User: The target is Immunity protein 26, a bacterial protein, with this sequence: MEELKMAFKELIAMKKSLKHPEEGDVFVLQPQKNLFYFGKVIRTNLKSTDSFINGMTLIYIYDGTCNEKVVPRHFDEGELLIAPIIVNNQPWIKGYFEFVENISVSERERNLEFGFWDVLRQEYVDIQGKKIREKPKYCGIYGLGSYGIVGEEVREAIQKKQ

The starting design is an 87-residue minibinder: MKKMTPEELVERFLKILEKYEKKLEKASKEDRRQLLRQFLDEVQDLLSEFDDSQDSSDVSPEDKEDNDDVQDQILRIARDFVLEYAQ

Modelled complex:
């Protein structure tokens, strides 16, 4: 009950936008003052019978940082800070993700191997919810994501690197 | 349409939680998956209803934003609830 009314603290809010995320949109997030990470919208408007997947957005968040809101020129697009995650549009609306520029999704990015743990089915699945046999290298939870879960995962990932 | 307050959203979410806690305590493992799907559908319907009530012509974009961390907290609690009962 008290948890529902606590202010979100894991990311610093920046510029808000009602713009719908589009494939290739690079965005910035700020887990700490003047510490910026970048992500990219990989797929939008996912199709699913699962209400927490249908219409949602797949993002990557890269393992690379900067002290300003300019996309670093030398990010390794195959190295992620956290497992790919499916989110609603609230992060942009609330200013926790701020659009920077659009950079087309590369073939390497489209072919990156990842998957999810589907809590309801108790099995590993791909982006379409199709069963895969082994836990992938990058493995998050299937659905139920927004800026809160992203903020927690980013902070945990940063702490593990220290 | 009447704007739903964050307090109303919380109250309705907590009722959904209580309803499904009672159902899940007595459910078999197979029945839990169906109940958890229904729980998530009710939560999503509630969040959609809240969003629809915020999109009325009388609500400014800035006013919408000030109350919406509750939605994110609801998602986090719903996720934890599903993780707990799906085991």
């Amino acid at each position: 009950m008290e948890e529902l009314k606590m202010a979100f603290k894991e990311l610093i809010a920046m510029k808000k936008s009602l713009k719908h995320p589009e494939e290739g949109d690079v965005f910035v997030l700020q887990p700490q003052k003047n510490l910026f990470y970048f992500g990219k919208v990989i797929r939008t408007n996912l199709k699913s019978t699962d209400s927490f997947i249908n219409g949602m957005t797949l993002i990557y968040i890269y393992d690379g940082t900067c002290n300003e809101k300019v996309v670093p020129r030398h990010f390794d697009e195959g190295e992620l800070l956290i497992a790919p995650i499916i989110v609603n549009n609230q992060p942009w609306i609330k200013g926790y993700f701020e659009f920077v520029e659009n950079i087309s999704v590369s073939e390497r990015e489209r072919n990156l191997e990842f998957g999810f743990w589907d809590v309801l089915r108790q099995e590993y699945v791909d982006i379409q919810g199709k069963k895969i046999r082994e836990k992938p290298k990058y493995c998050g939870i299937y659905g139920l994501g927004s800026y809160g879960i992203v903020g927690e995962e980013v902070r945990e990932a940063i702490q593990k690197k220290q | 349409m009447k704007k739903m307050t964050p307090e109303e959203l919380v109250e309705r979410f907590l009722k959904i939680l209580e309803k499904y806690e009672k159902k899940l305590e007595k459910a078999s493992k197979e029945d839990r998956r169906q109940l958890l799907r229904q729980f998530l559908d009710e939560v999503q319907d509630l969040l959609s209803e809240f969003d629809d009530s915020q999109d009325s012509s009388d609500v400014s974009p800035e006013d919408k934003e000030d109350n919406d961390d509750v939605q994110d907290q609801i998602l986090r609690i719903a996720r934890d609830f599903v993780l707990e009962y799906a085991q």

Where do the two meet?

Advisor: The binder's helix 3 runs across target F8, Y147, G148 and I149, with charged target residues such as K16, K94 and E152 nearby. Helix 2 meets target S51, F52 and L120, and helix 1 rests against target M1 and L4. All structures and binding effects here are computed, and would need experiments to confirm them.

User: What does R37→H do in the binder's helix 2?

Advisor: Predicted affinity decreases. Arginine forms a salt bridge with target D50 and packs against target L120, while the shorter, mostly neutral histidine keeps only the packing. The missing charge pair is a plausible cause, though binder L14 also loses touch with target M1 and L4.

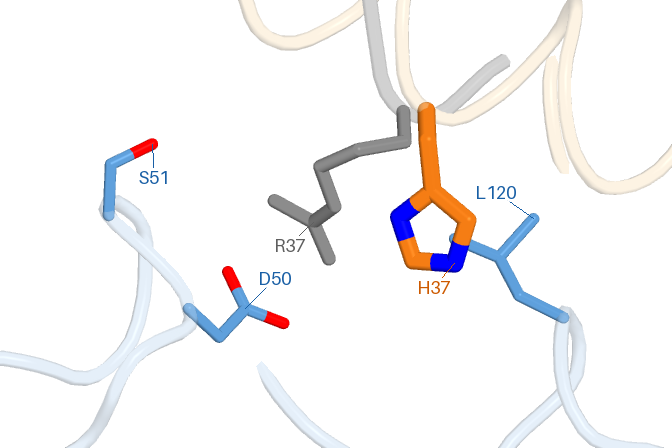
R37→H beside target D50, S51 and L120, with the old side chain in gray, the new one in orange and target residues in blue. These views use one predicted model apiece and draw its polar contacts as dashes; some don't hold up in repeat predictions, and the text doesn't count them.

User: How about E65→N/N67→E in helix 3?

Advisor: Predicted affinity is essentially unchanged. Binder position 65 trades its salt bridge with target K16 for packing against target K16 and K94. Position 67, which only grazed target K94, now has no lasting contact. New hydrogen bonds from binder D69 to target Y96 and binder D72 to target S146 may offset the losses. The starting design remains the baseline.

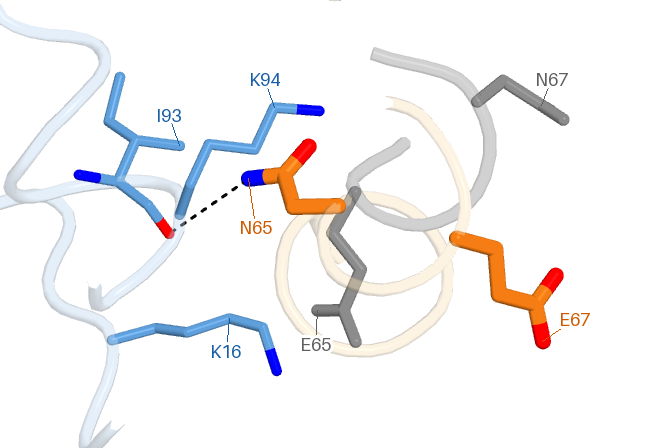
E65→N/N67→E with target K16, I93 and K94.

User: Further along helix 3, what happens with R76→Q?

Advisor: There is a large decrease in predicted affinity. Arginine forms salt bridges with target E10 and E152 and lies against target G148 and I149. Neutral glutamine cannot form such bridges, which may matter, but its modelled placement is too uncertain to say what contacts remain.

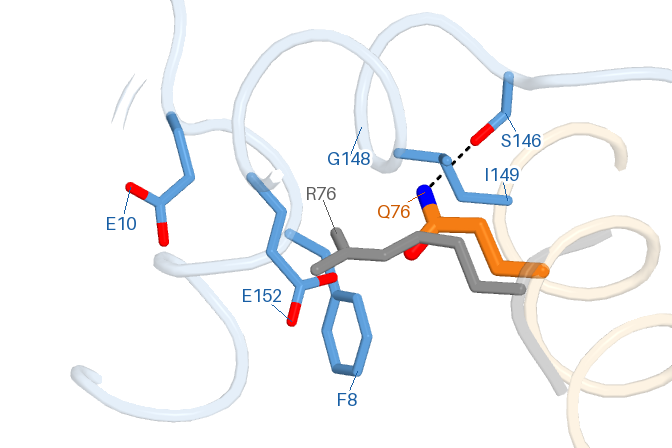
R76→Q with target E10, G148, I149 and E152.

User: And R76→L?

Advisor: Predicted affinity decreases sharply. Leucine packs against target F8 and I149, but both salt bridges disappear, as does binder L14's packing on the target. Nonpolar contact at this spot apparently does not make up for what arginine supplies.

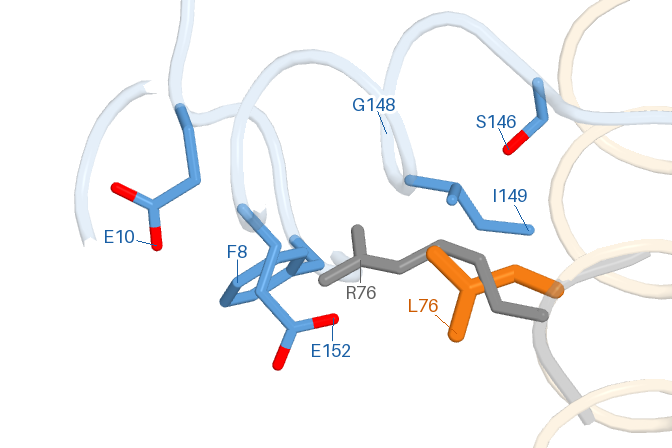
R76→L with target F8, E10, I149 and E152.

User: What about R76→H?

Advisor: This also brings a large decrease in predicted affinity. No reliable binding arrangement emerges, so any explanation is tentative, but histidine lacks the reach and steady positive charge with which arginine engages the target's two glutamates.

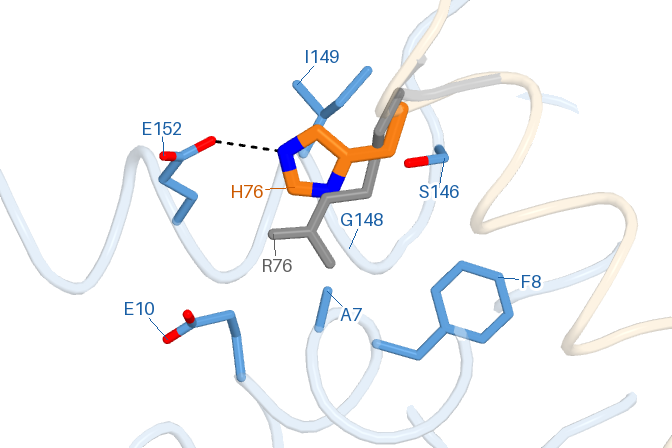
R76→H with target F8, E10, I149 and E152.

User: One helical turn on, how does R79→L fare?

Advisor: Predicted affinity decreases steeply. The binder's arginine packs against target L144 and I149, and leucine's position cannot be modelled with confidence. Hydrophobicity alone seems insufficient, so length or charge may be what counts.

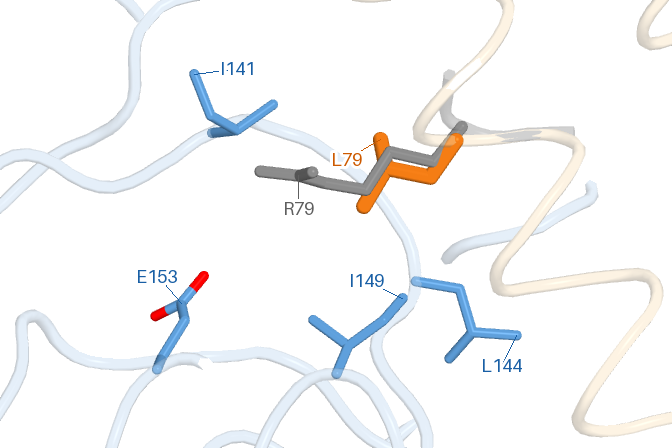
R79→L with target I141, L144, I149 and E153.

User: What does V70→T do in the same helix?

Advisor: It increases predicted affinity and becomes the baseline. Valine only brushes target L4, and threonine, similar in size but polar, holds no steady contact. Elsewhere, binder L40 gains packing on target L144, and binder D69 and D72 gain hydrogen bonds to target Y96 and S146. Those also appear with E65→N/N67→E without a net benefit, so the contacts do not fully explain this result.

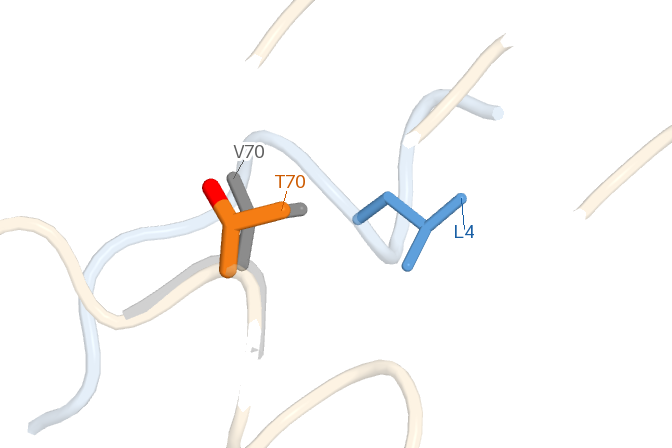
V70→T beside target L4.

User: With T70 in place, what about D63→Q/I77→V?

Advisor: The pair causes a large decrease in predicted affinity. Binder position 63 has no stable target contact either way, and the smaller valine at 77 still touches target L4. The binder's L40 loses target L144 and its D69 loses target Y96, while its E65 gains salt bridges. These mixed shifts do not clearly explain the drop, and neither replacement can be singled out.

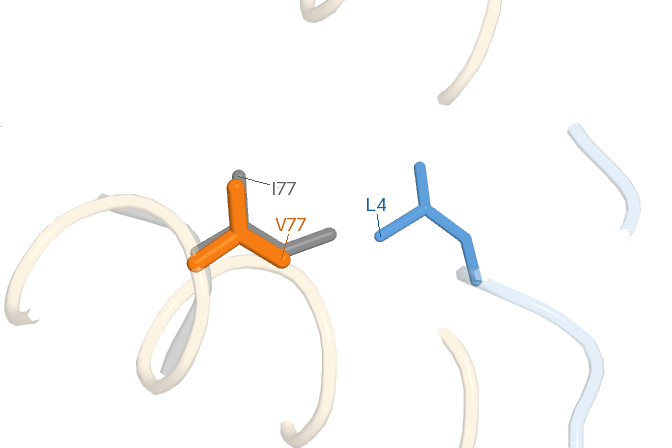
I77→V, one of the two replacements, beside target L4.

User: How does R76→M do on this baseline?

Advisor: Predicted affinity decreases by a wide margin. Methionine is long and flexible enough to pack against target F8, G148 and I149, but cannot form the salt bridges to target E10 and E152. As with the other replacements here, losing the charge is a likely cost.

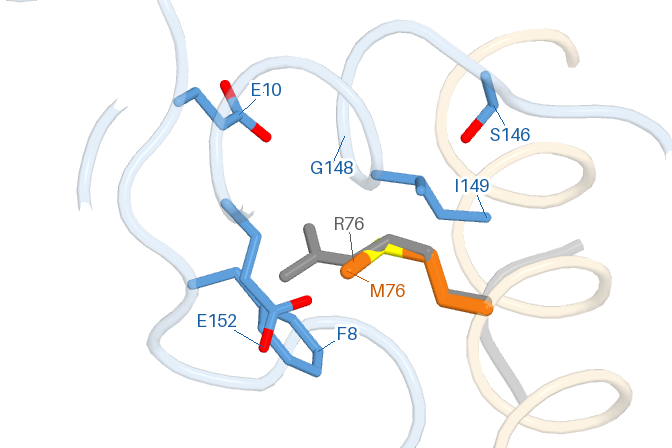
R76→M with target F8, E10, G148, I149 and E152.

User: And D68→Y/R76→M?

Advisor: Predicted affinity increases, and this design is the new baseline. Binder D68 offers only a backbone hydrogen bond to target K94. Tyrosine packs against target Q90, I93 and K94, and makes a backbone hydrogen bond to target Y147. Binder M76 lies against target G148, I149 and E152, while binder E65 and D69 gain salt bridges to target K16 and K94, respectively.

This design differs from the previous trial only at 68, so tyrosine accounts for the recovery, probably by covering nonpolar surface that aspartate cannot. Whether Y68 would do better still alongside R76 is untested.

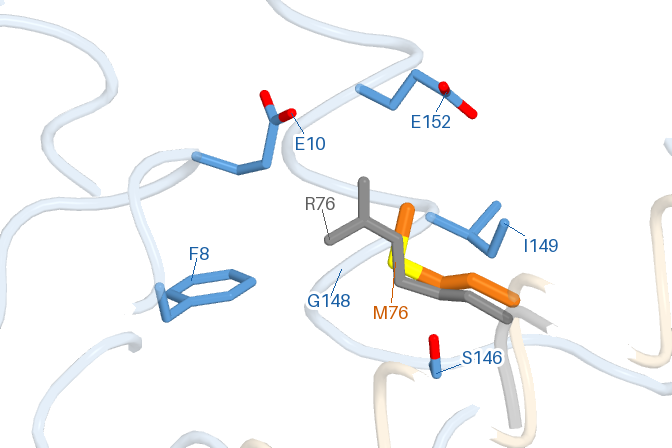
R76→M, from the D68→Y/R76→M pair, with target G148, I149 and E152.

User: What comes of Q44→F/Q73→A, in helices 2 and 3?

Advisor: Predicted affinity stays about the same, so the baseline stands. Phenylalanine packs against target S51 and F52 as glutamine does, and alanine still touches target L4. Both positions may be tolerant, although opposing effects could be cancelling.

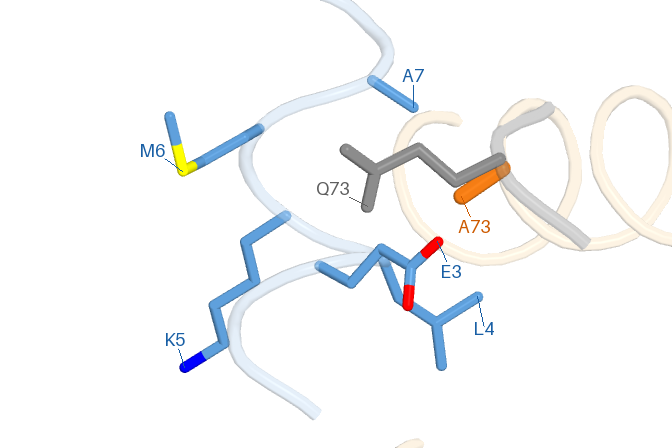
Q73→A, one of the two replacements, near target E3, L4 and K5.

User: What about L47→F/D72→N, in those same helices?

Advisor: Together they decrease predicted affinity greatly. Phenylalanine reaches target F52, where leucine has no steady contact. Asparagine keeps aspartate's hydrogen bonds to target S146 and the G148 backbone, but loses the one to the target's Y147 backbone. Binder D69 also loses target F8 and Y96. A charged aspartate may suit those backbone groups better, or the new ring may shift the fit; this trial cannot separate the two.

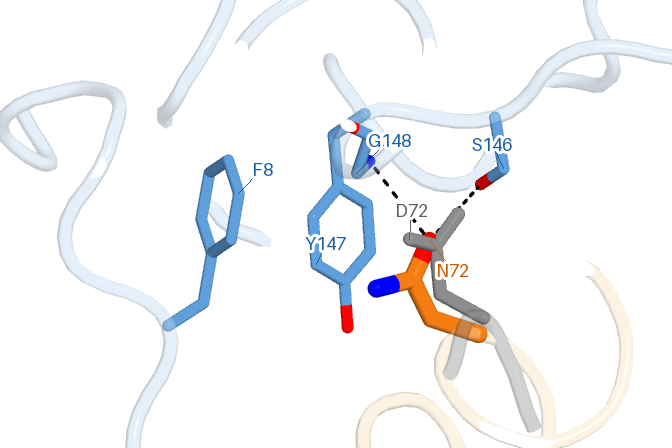
D72→N, one of the two replacements, with target S146, Y147 and G148.

User: What does E65→D do?

Advisor: A decrease in predicted affinity follows. Aspartate keeps the salt bridge to target K16 and adds one to target K94, but gives up packing on target I93. Binder D69 loses target F8 and Y96, and binder D72 loses its bond to the target's Y147 backbone. The shorter side chain may pull this stretch into a poorer fit despite the extra charge pair.

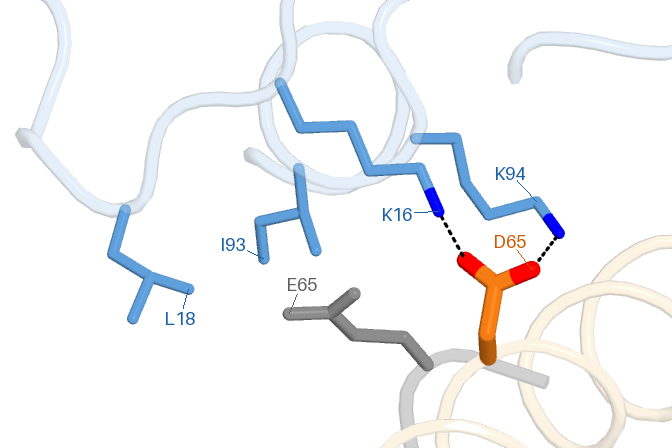
E65→D with target K16, I93 and K94.

User: How does I16→L/Q44→F turn out?

Advisor: It leaves predicted affinity roughly level and is not carried forward. Binder position 16, in helix 1, has no persistent target contact with either residue. Binder F44 again packs against target S51 and F52, so in two pairings the ring shows no evident advantage over glutamine.

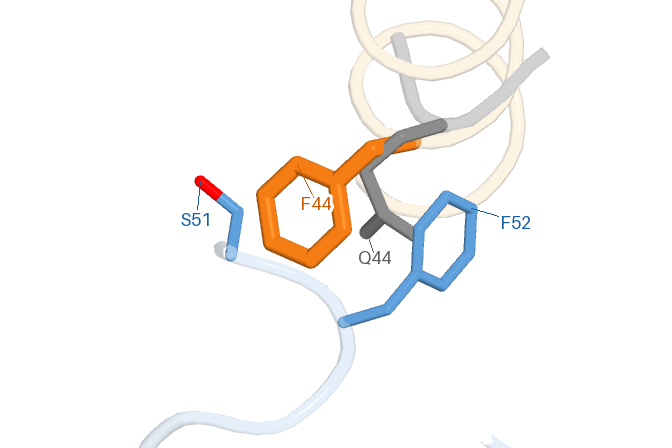
Q44→F, one of the two replacements, with target S51 and F52.

User: And L24→V/E65→D?

Advisor: Predicted affinity decreases. Neither residue at binder position 24, in helix 1, keeps contact with the target. Binder D65 again bridges target K16 and K94 while losing target I93. Since E65→D alone gives a similar decrease, it is the likelier cause.

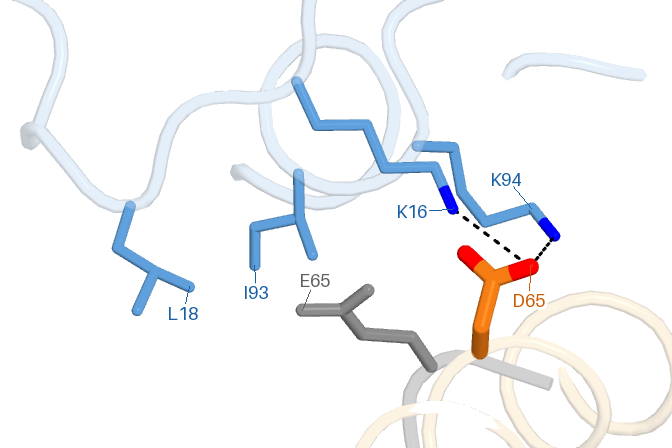
E65→D, from the L24→V/E65→D pair, with target K16, I93 and K94.

User: Which design is best overall?

Advisor: The one carrying D68→Y/V70→T/R76→M, which has a confidently modelled interface and a large increase in predicted affinity over the start. Its sequence is: MKKMTPEELVERFLKILEKYEKKLEKASKEDRRQLLRQFLDEVQDLLSEFDDSQDSSDVSPEDKEDNYDTQDQILMIARDFVLEYAQ

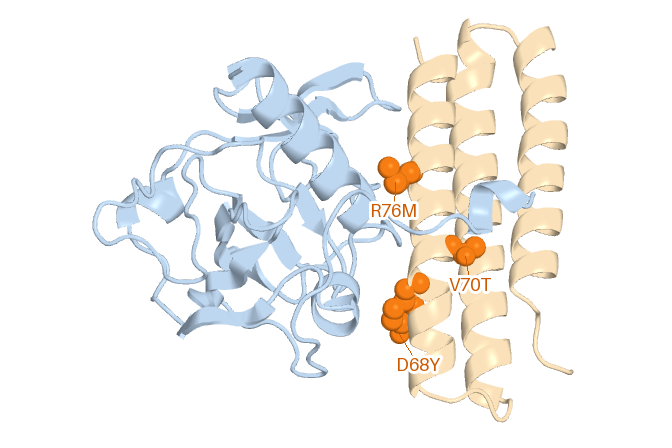
The whole final complex, with the target in pale blue, the binder in pale orange and side chains that differ from the start as orange spheres.

User: So what does this target want from a binder?

Advisor: The predictions favor an interface centered on the binder's helix 3. They favor tyrosine at 68, covering target Q90, I93 and K94, and glutamate over aspartate at 65, reaching target K16 and I93. Binder D69 and D72 supply hydrogen bonds around target Y96 and S146 to G148, though neither is tested alone. Threonine is preferred to valine at 70, for unclear reasons.

Arginine is favored at binder 79, where it packs on target I141, L144 and I149 and pairs with target E153 in the best design, and it beats histidine at 37. At 76, every lone replacement of arginine is predicted to be costly, and methionine succeeds only alongside Y68.

Around this core, the models retain nonpolar contacts from binder V10 and I77 to target L4, binder L40 and L75 to target F52, binder L36 to target L120, and binder V82 and L83 to target V119. Binder 44 appears to accept glutamine or phenylalanine. The predictions argue against removing the arginines at 37, 76 or 79 without compensation, shortening E65, and the pairs D63→Q/I77→V and L47→F/D72→N.